# Reading a minibinder interface on an ArsR-type protein

The target was a bacterial HTH ArsR-type domain-containing protein, or possibly one domain of it. The binder was a 78-residue minibinder.

Target sequence: MEIKYENMSKLFKALSDPNRLIILEMLKSGENCSCKILEELHIGQSTLSHHMKILYDSGIIKCRKDGKWSYYSFDEEGCKNLKTILNEILDCESIIKKGEDNPCQ

Starting binder sequence: MSLAERAFQVFEENADEPFPEIAEILEEARKNGSRKEKLEILREATEYYNAVKSNDELPEEYDGEFREKLEALKKSIQ

Predicted starting complex, target first:
């Protein structure tokens, strides 16, 4: 019934873990291999694979496989989608522009 | 190549339904693993379980079986 909100919830849940936020910070520098990410996070390979699956399924990252190793980077389309969704949920400026001169301050 | 490296590869290949394959790896380690292999797999699988459980990211239907397989592996090390 409310598949739109389920999808939005899943997307935000993908960001609600400190290790996943650290991973995204690392990806700002470009594509990263799983071996480098493991080295930085001090977690097991199975735990990393779980985090990357969550981020991948959310559409925020993409994966390129090269032999044994996986390489991860931001998915530009998914990042744009997340920004749009967040802006729509937090759209308090349109309320202000509709004649309210008293912002949420 | 350790059983832990096999577990990682299974996650990479079967991202949608990893628990049947992980349960198989835990059982294989229990039956055939060296003490060193069992300890490595137990440590990694316990860390994984705790991570997914604390984030409420473990399907409830797998929780009991996963815990049972972890405990069985732990007992087999003694």

The site centred on a helical stretch of the target from Gln45 to Asp57, together with the loop just before it and nearby residues such as Asp17 and Arg20. The binder faced it with its first and third helices and adjoining loops.

Nothing was measured in a laboratory: every structure was computed, and each effect was judged from the predicted interface. Each trial was compared with the baseline, meaning the best design up to that point.

## 1. Glu12→His, Asp16→Trp and Glu57→Tyr

Binder Glu12 hydrogen-bonded to target Lys65 and Ser70, and binder Asp16 formed a salt bridge with target Lys53. In a binder loop, Glu57 paired with target Arg20 and hydrogen-bonded to target His50. Replacing all three was expected to hurt. The variant could not be placed reliably on the target, perhaps because two salt bridges were removed, though no single substitution could be blamed.

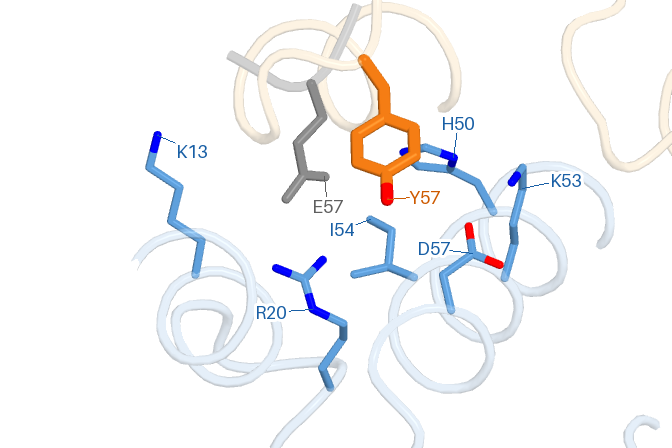
Glu57→Tyr, with the old side chain in gray, the new one in orange and target residues, including Arg20 and His50, in blue. In every panel, a dashed line is a polar contact in that particular model; the text goes by what most predictions agree on, which may be fewer bonds.

## 2. Glu44→Gln and Glu57→Pro

Glu44, on the binder's third helix, hydrogen-bonded to both the backbone and side chain of target Ser46. Changing it together with Glu57, the partner of target Arg20, was expected to hurt. No dependable arrangement of the complex emerged, and losing either carboxylate could have been responsible.

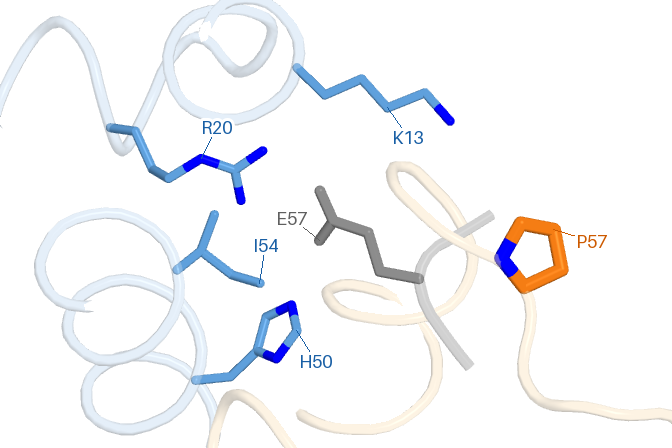
Glu57→Pro, laid onto the earlier design's pose, near target Arg20 and His50.

## 3. Glu44→Arg

This substitution reversed the charge of the binder residue that held target Ser46. It was expected to hurt, and the binder's position became uncertain. Arginine's side chain donates hydrogen bonds where glutamate's accepts them, so it probably could not serve the same partners.

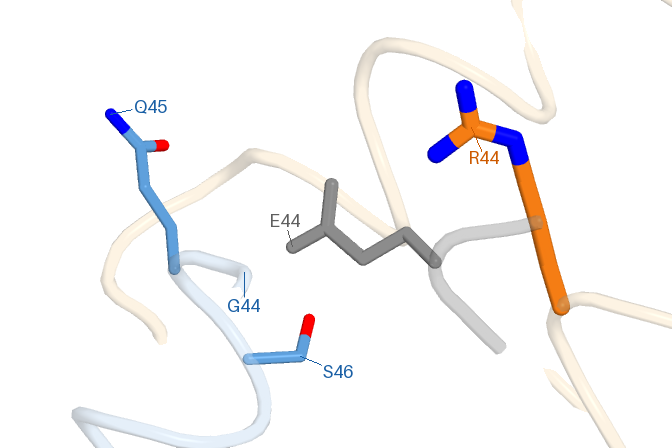
Glu44→Arg beside target Gly44, Gln45 and Ser46.

## 4. Glu47→Leu

One helical turn along, binder Glu47 lay against target Ile43 and hydrogen-bonded to target Thr47 and the backbone of target Gly44. Leucine here was expected to hurt. The prediction gave no trustworthy placement, which suggested that a nonpolar side chain could not make up for those hydrogen bonds.

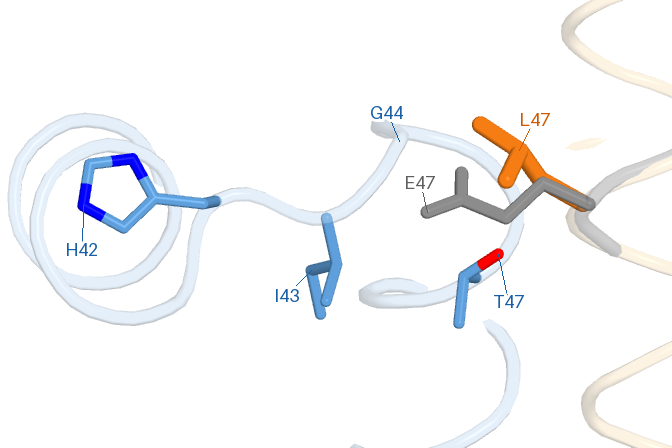
Glu47→Leu beside target Ile43, Gly44 and Thr47.

## 5. Glu57→Ala

Binder Glu57, which engaged target Arg20 and His50, was now trimmed to a methyl side chain. The change was expected to hurt. Again the complex was poorly defined, implying that the starting design relied on this glutamate's contacts.

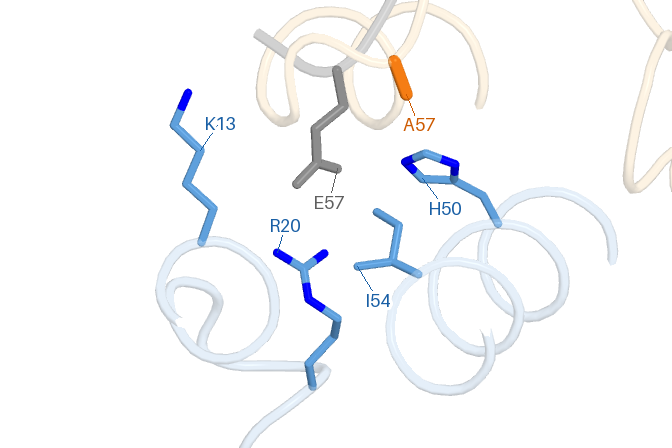
Glu57→Ala near target Arg20, His50 and Ile54.

## 6. Phe11→Ile, Ala51→Thr and Asn55→Asp

Phe11, on the binder's first helix, rested on target Ser46. On the third helix, Ala51 grazed target Thr47 and Asn55 hydrogen-bonded to target Asp17. Together the substitutions were expected to help greatly, and all three entered the baseline.

The binder shifted, with Ile11 against target Ser46 and Thr51 against target Thr47. Asp55, although close to the like-charged target Asp17, took over from binder Glu57 the salt bridge to target Arg20 and the hydrogen bond to target His50. Binder Glu47 gained packing with target Thr47, and binder Asp56 paired with target Lys13. A better-placed carboxylate was a plausible explanation, but no substitution was tested alone here.

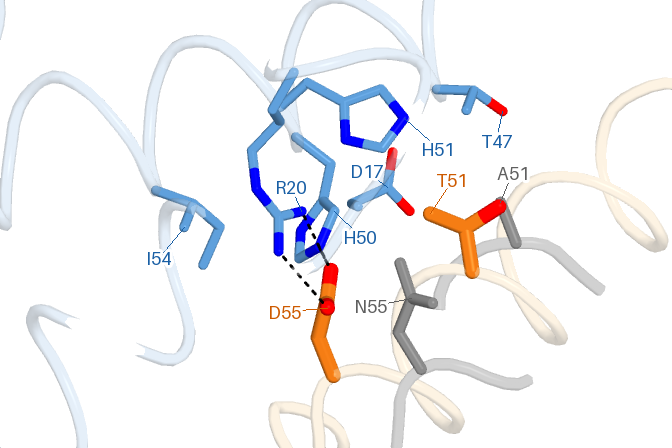
Asn55→Asp and Ala51→Thr with target Asp17, Arg20, Thr47 and His50.

## 7. Asp56→Gly

Asp56, in the loop after the binder's third helix, held the new salt bridge to target Lys13. Removing its side chain was expected to help, and Gly56 was carried forward. Glycine made no lasting target contact, so the contacts did not explain the gain. Its backbone freedom may have eased the turn out of the helix.

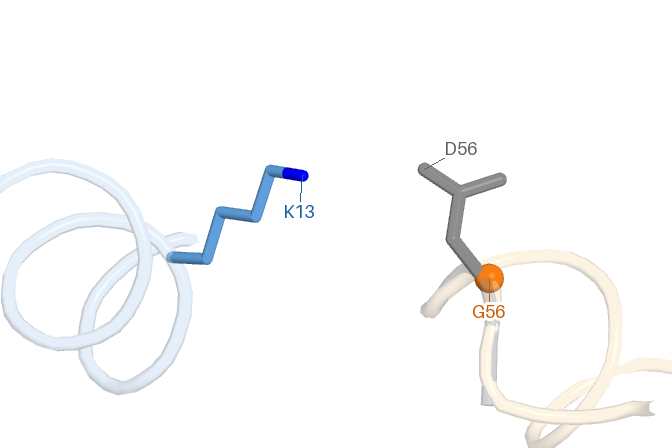
Asp56→Gly near target Lys13.

## 8. Tyr48→His

Tyr48, on the binder's third helix, lay across target Ser46 and His50 and made a backbone hydrogen bond to target Thr47. Histidine was expected to hurt badly. It kept the Ser46 and Thr47 contacts but lost the packing with His50, probably because its ring was smaller. Binder Glu12 also lost a hydrogen bond to target Ser49.

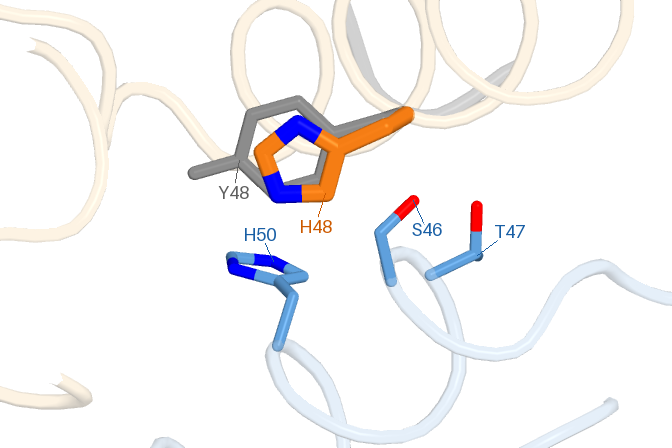
Tyr48→His against target Ser46, Thr47 and His50.

## 9. Thr51→Ala

Binder Thr51, which pressed on target Thr47, was returned to alanine. This was expected to help, and the baseline took it up. Ala51 only brushed target Thr47, His50 and His51, while binder Asp55 gained packing against His50. The smaller residue may have let its neighbours settle closer. Threonine had apparently been a passenger in trial 6, a reminder that a favourable group can hide an unfavourable member.

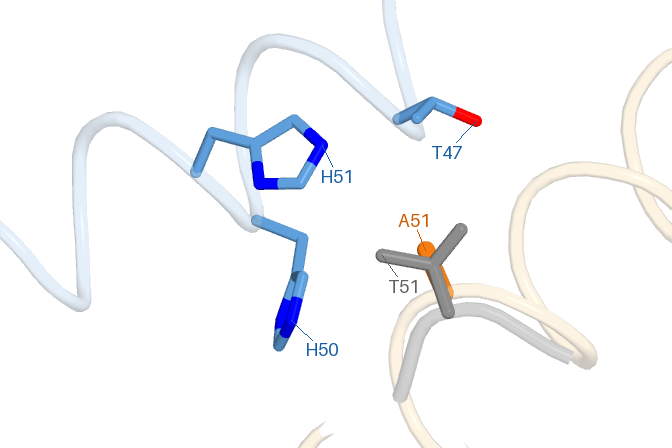
Thr51→Ala facing target Thr47, His50 and His51.

## 10. Ile11→Met, Glu44→Phe and Tyr48→Leu

All three binder residues touched target Ser46, and Glu44 by now hydrogen-bonded to the backbone of target Gln45 as well. The combination was expected to hurt severely, leaving no credible docked arrangement. Phenylalanine could not supply glutamate's hydrogen bonds and leucine lacked tyrosine's ring. Either might have mattered, and methionine's share was unknown.

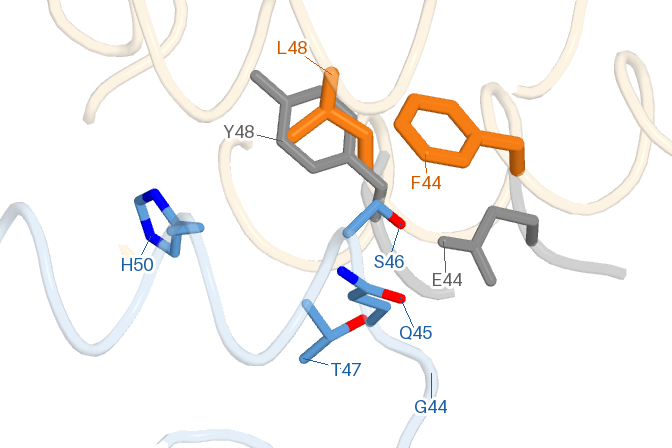
Glu44→Phe and Tyr48→Leu with target Gln45, Ser46, Thr47 and His50.

## 11. Glu47→Arg

Binder Glu47 sat against target Ile43 and Thr47, hydrogen-bonding to the latter and to the backbone of target Gly44. Reversing its charge was expected to hurt greatly. As with leucine, the binder found no reliable position. Both results pointed to a need for a hydrogen-bond acceptor here.

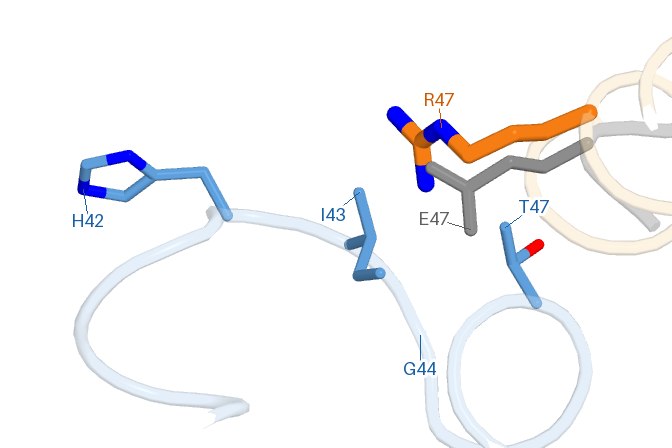
Glu47→Arg beside target Ile43, Gly44 and Thr47.

## 12. Glu57→Tyr

No longer paired with target Arg20, binder Glu57 now simply leaned on target His50 and Ile54. A tyrosine in its place was expected to hurt. The ring touched the same two residues, so the contacts left the decline unexplained.

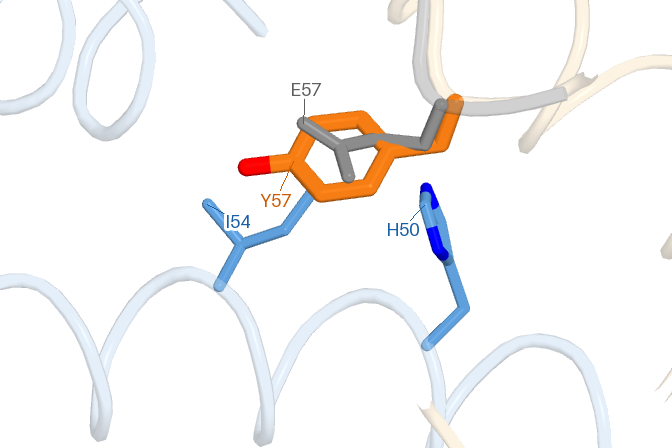
Glu57→Tyr next to target His50 and Ile54.

## 13. Tyr48→Phe

This substitution removed only the hydroxyl of binder Tyr48, the residue contacting target Ser46, Thr47 and His50. It was expected to hurt a great deal. Phenylalanine kept all those contacts, but binder Phe8 came away from target Gln45 and binder Glu12 lost its hydrogen bond to target Ser49. The hydroxyl may have helped indirectly to seat the binder's first helix.

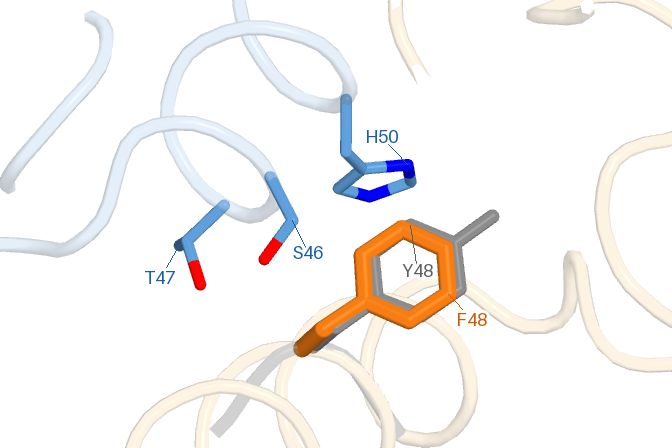
Tyr48→Phe against target Ser46, Thr47 and His50.

## 14. Asn50→Glu, Ala51→Val and Ser54→Lys

On the binder's third helix, Asn50 and Ser54 had no consistent target partner, while Ala51 lightly touched target Thr47, His50 and His51. Changing the three was expected to hurt sharply.

Val51 pressed against target Thr47 and His50, and Lys54 formed a salt bridge with target Asp17. Binder Asp55 was no longer close to that aspartate, and binder Glu12 lost its bond to target Ser49. Crowding by valine would fit the result for similarly branched threonine, although its effect was not isolated.

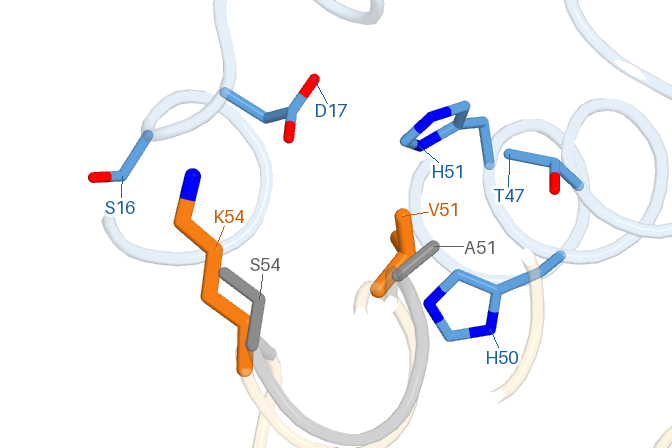
Ala51→Val and Ser54→Lys with target Asp17, Thr47 and His50.

## 15. Ala15→Pro and Ala45→Gln

Ala15, in a binder loop, rested on target Lys53, while Ala45 on the third helix made no regular target contact. The pair of substitutions was expected to help, and both joined the baseline.

Pro15 kept the Lys53 contact, and binder Gln45 added a hydrogen bond to target Ser46, although binder Asp16 came near the like-charged target Asp57. A stiffer loop, the extra hydrogen bond or both could have accounted for the gain.

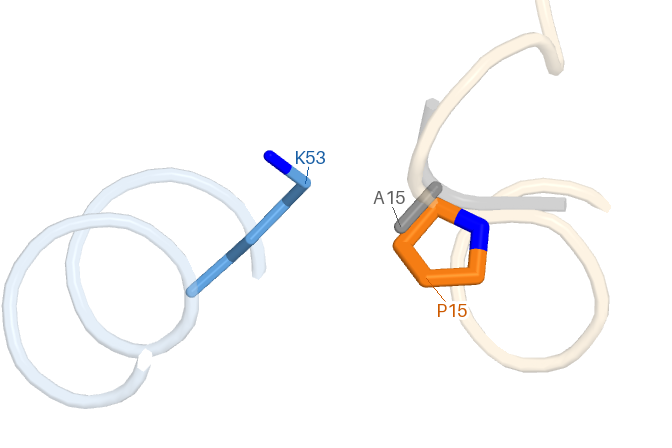
Ala15→Pro beside target Lys53.

## 16. Tyr48→Gln and Val52→Leu

Binder Tyr48 and Val52, a helical turn apart, both lay against target His50. Replacing them was expected to hurt heavily. Leu52 still reached His50, but Gln48 retained only the contacts with target Ser46 and Thr47, and binder Asp16 lost its salt bridge to target Lys53. The earlier single substitutions made the loss of tyrosine the likelier cause, without clearing leucine.

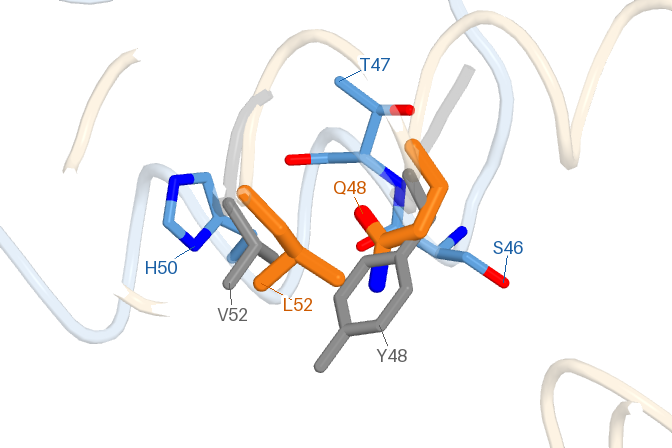
Tyr48→Gln and Val52→Leu with target Ser46, Thr47 and His50.

## 17. Phe8→Leu, Asp16→Asn and Asp55→Pro

Binder Phe8 touched target Gln45, binder Asp16 paired with target Lys53, and binder Asp55 engaged target Arg20 and His50. This set was expected to hurt greatly, and no convincing complex was predicted. Two salt-bridging charges were removed and proline may have distorted the helix end, but the effects could not be separated.

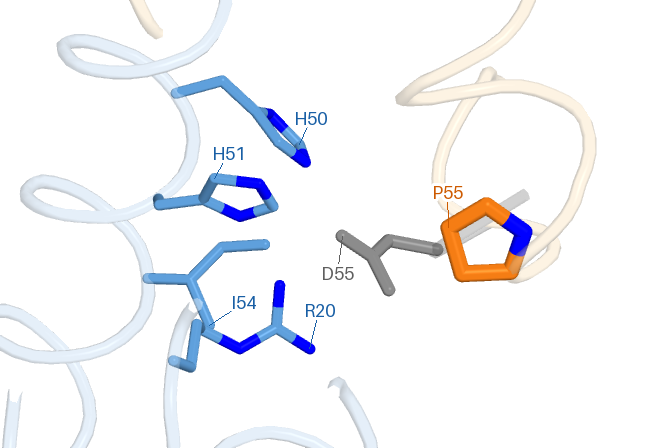
Asp55→Pro near target Arg20, His50, His51 and Ile54.

## 18. Asp55→Glu

Binder Asp55, salt-bridged to target Arg20 and hydrogen-bonded to target His50, was lengthened by one methylene group. The longer acid was expected to hurt. Glu55 kept the salt bridge and lay against target His50 and Ile54, but the His50 hydrogen bond disappeared, as did one from binder Glu44 to target Ser46. Reach seemed to matter as well as charge.

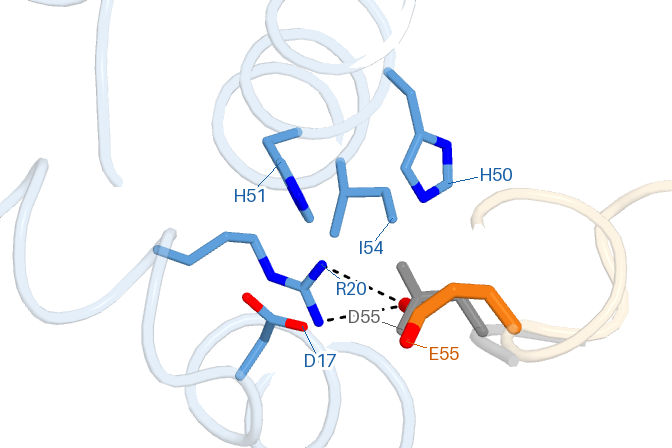
Asp55→Glu among target Asp17, Arg20, His50 and Ile54.

## The best design and what the target favoured

The best design came from trial 15 and was predicted to bind far better than the start. It carried Phe11→Ile, Ala15→Pro, Ala45→Gln, Asn55→Asp and Asp56→Gly.

Final binder sequence: MSLAERAFQVIEENPDEPFPEIAEILEEARKNGSRKEKLEILREQTEYYNAVKSDGELPEEYDGEFREKLEALKKSIQ

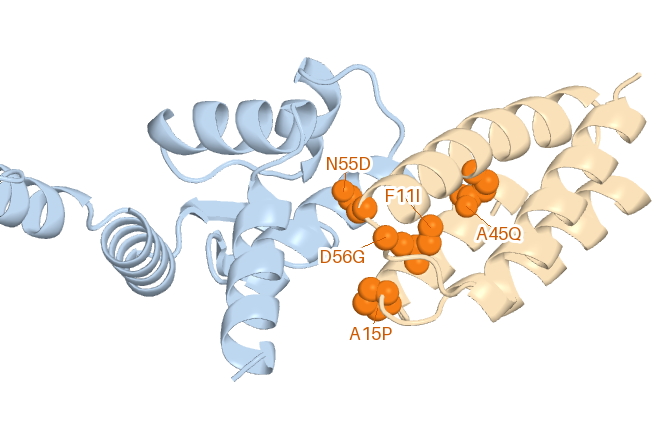
The whole final complex, with the target in pale blue, the binder in pale orange and side chains that differ from the start as orange spheres.

The predictions favoured an interface carried by the binder's third helix. Glutamates at binder positions 44 and 47 suited the backbone and hydroxyl groups of target Gly44 to Thr47. Position 48 called for tyrosine across target Ser46 and His50, and even phenylalanine fell far short. Small alanine was preferred at position 51. At position 55, aspartate had the reach to bond with both target Arg20 and His50.

Around this core, binder Phe8, Ile11 and Val52 supplied packing, Pro15 and Asp16 met target Lys53, and binder Glu12 and Gln45 added hydrogen bonds, though none of these was tested alone. In the loop after the third helix, the predictions preferred glycine at 56 and glutamate at 57.

The changes to avoid, by these predictions, were positive or nonpolar replacements for binder Glu44 and Glu47, loss of Tyr48, branched side chains at 51 and a longer acid at 55. Extra salt bridges to target Lys13 or Asp17 did not mark the better designs. The predictions instead favoured well-placed hydrogen-bond acceptors and a close, uncrowded fit along the target helix.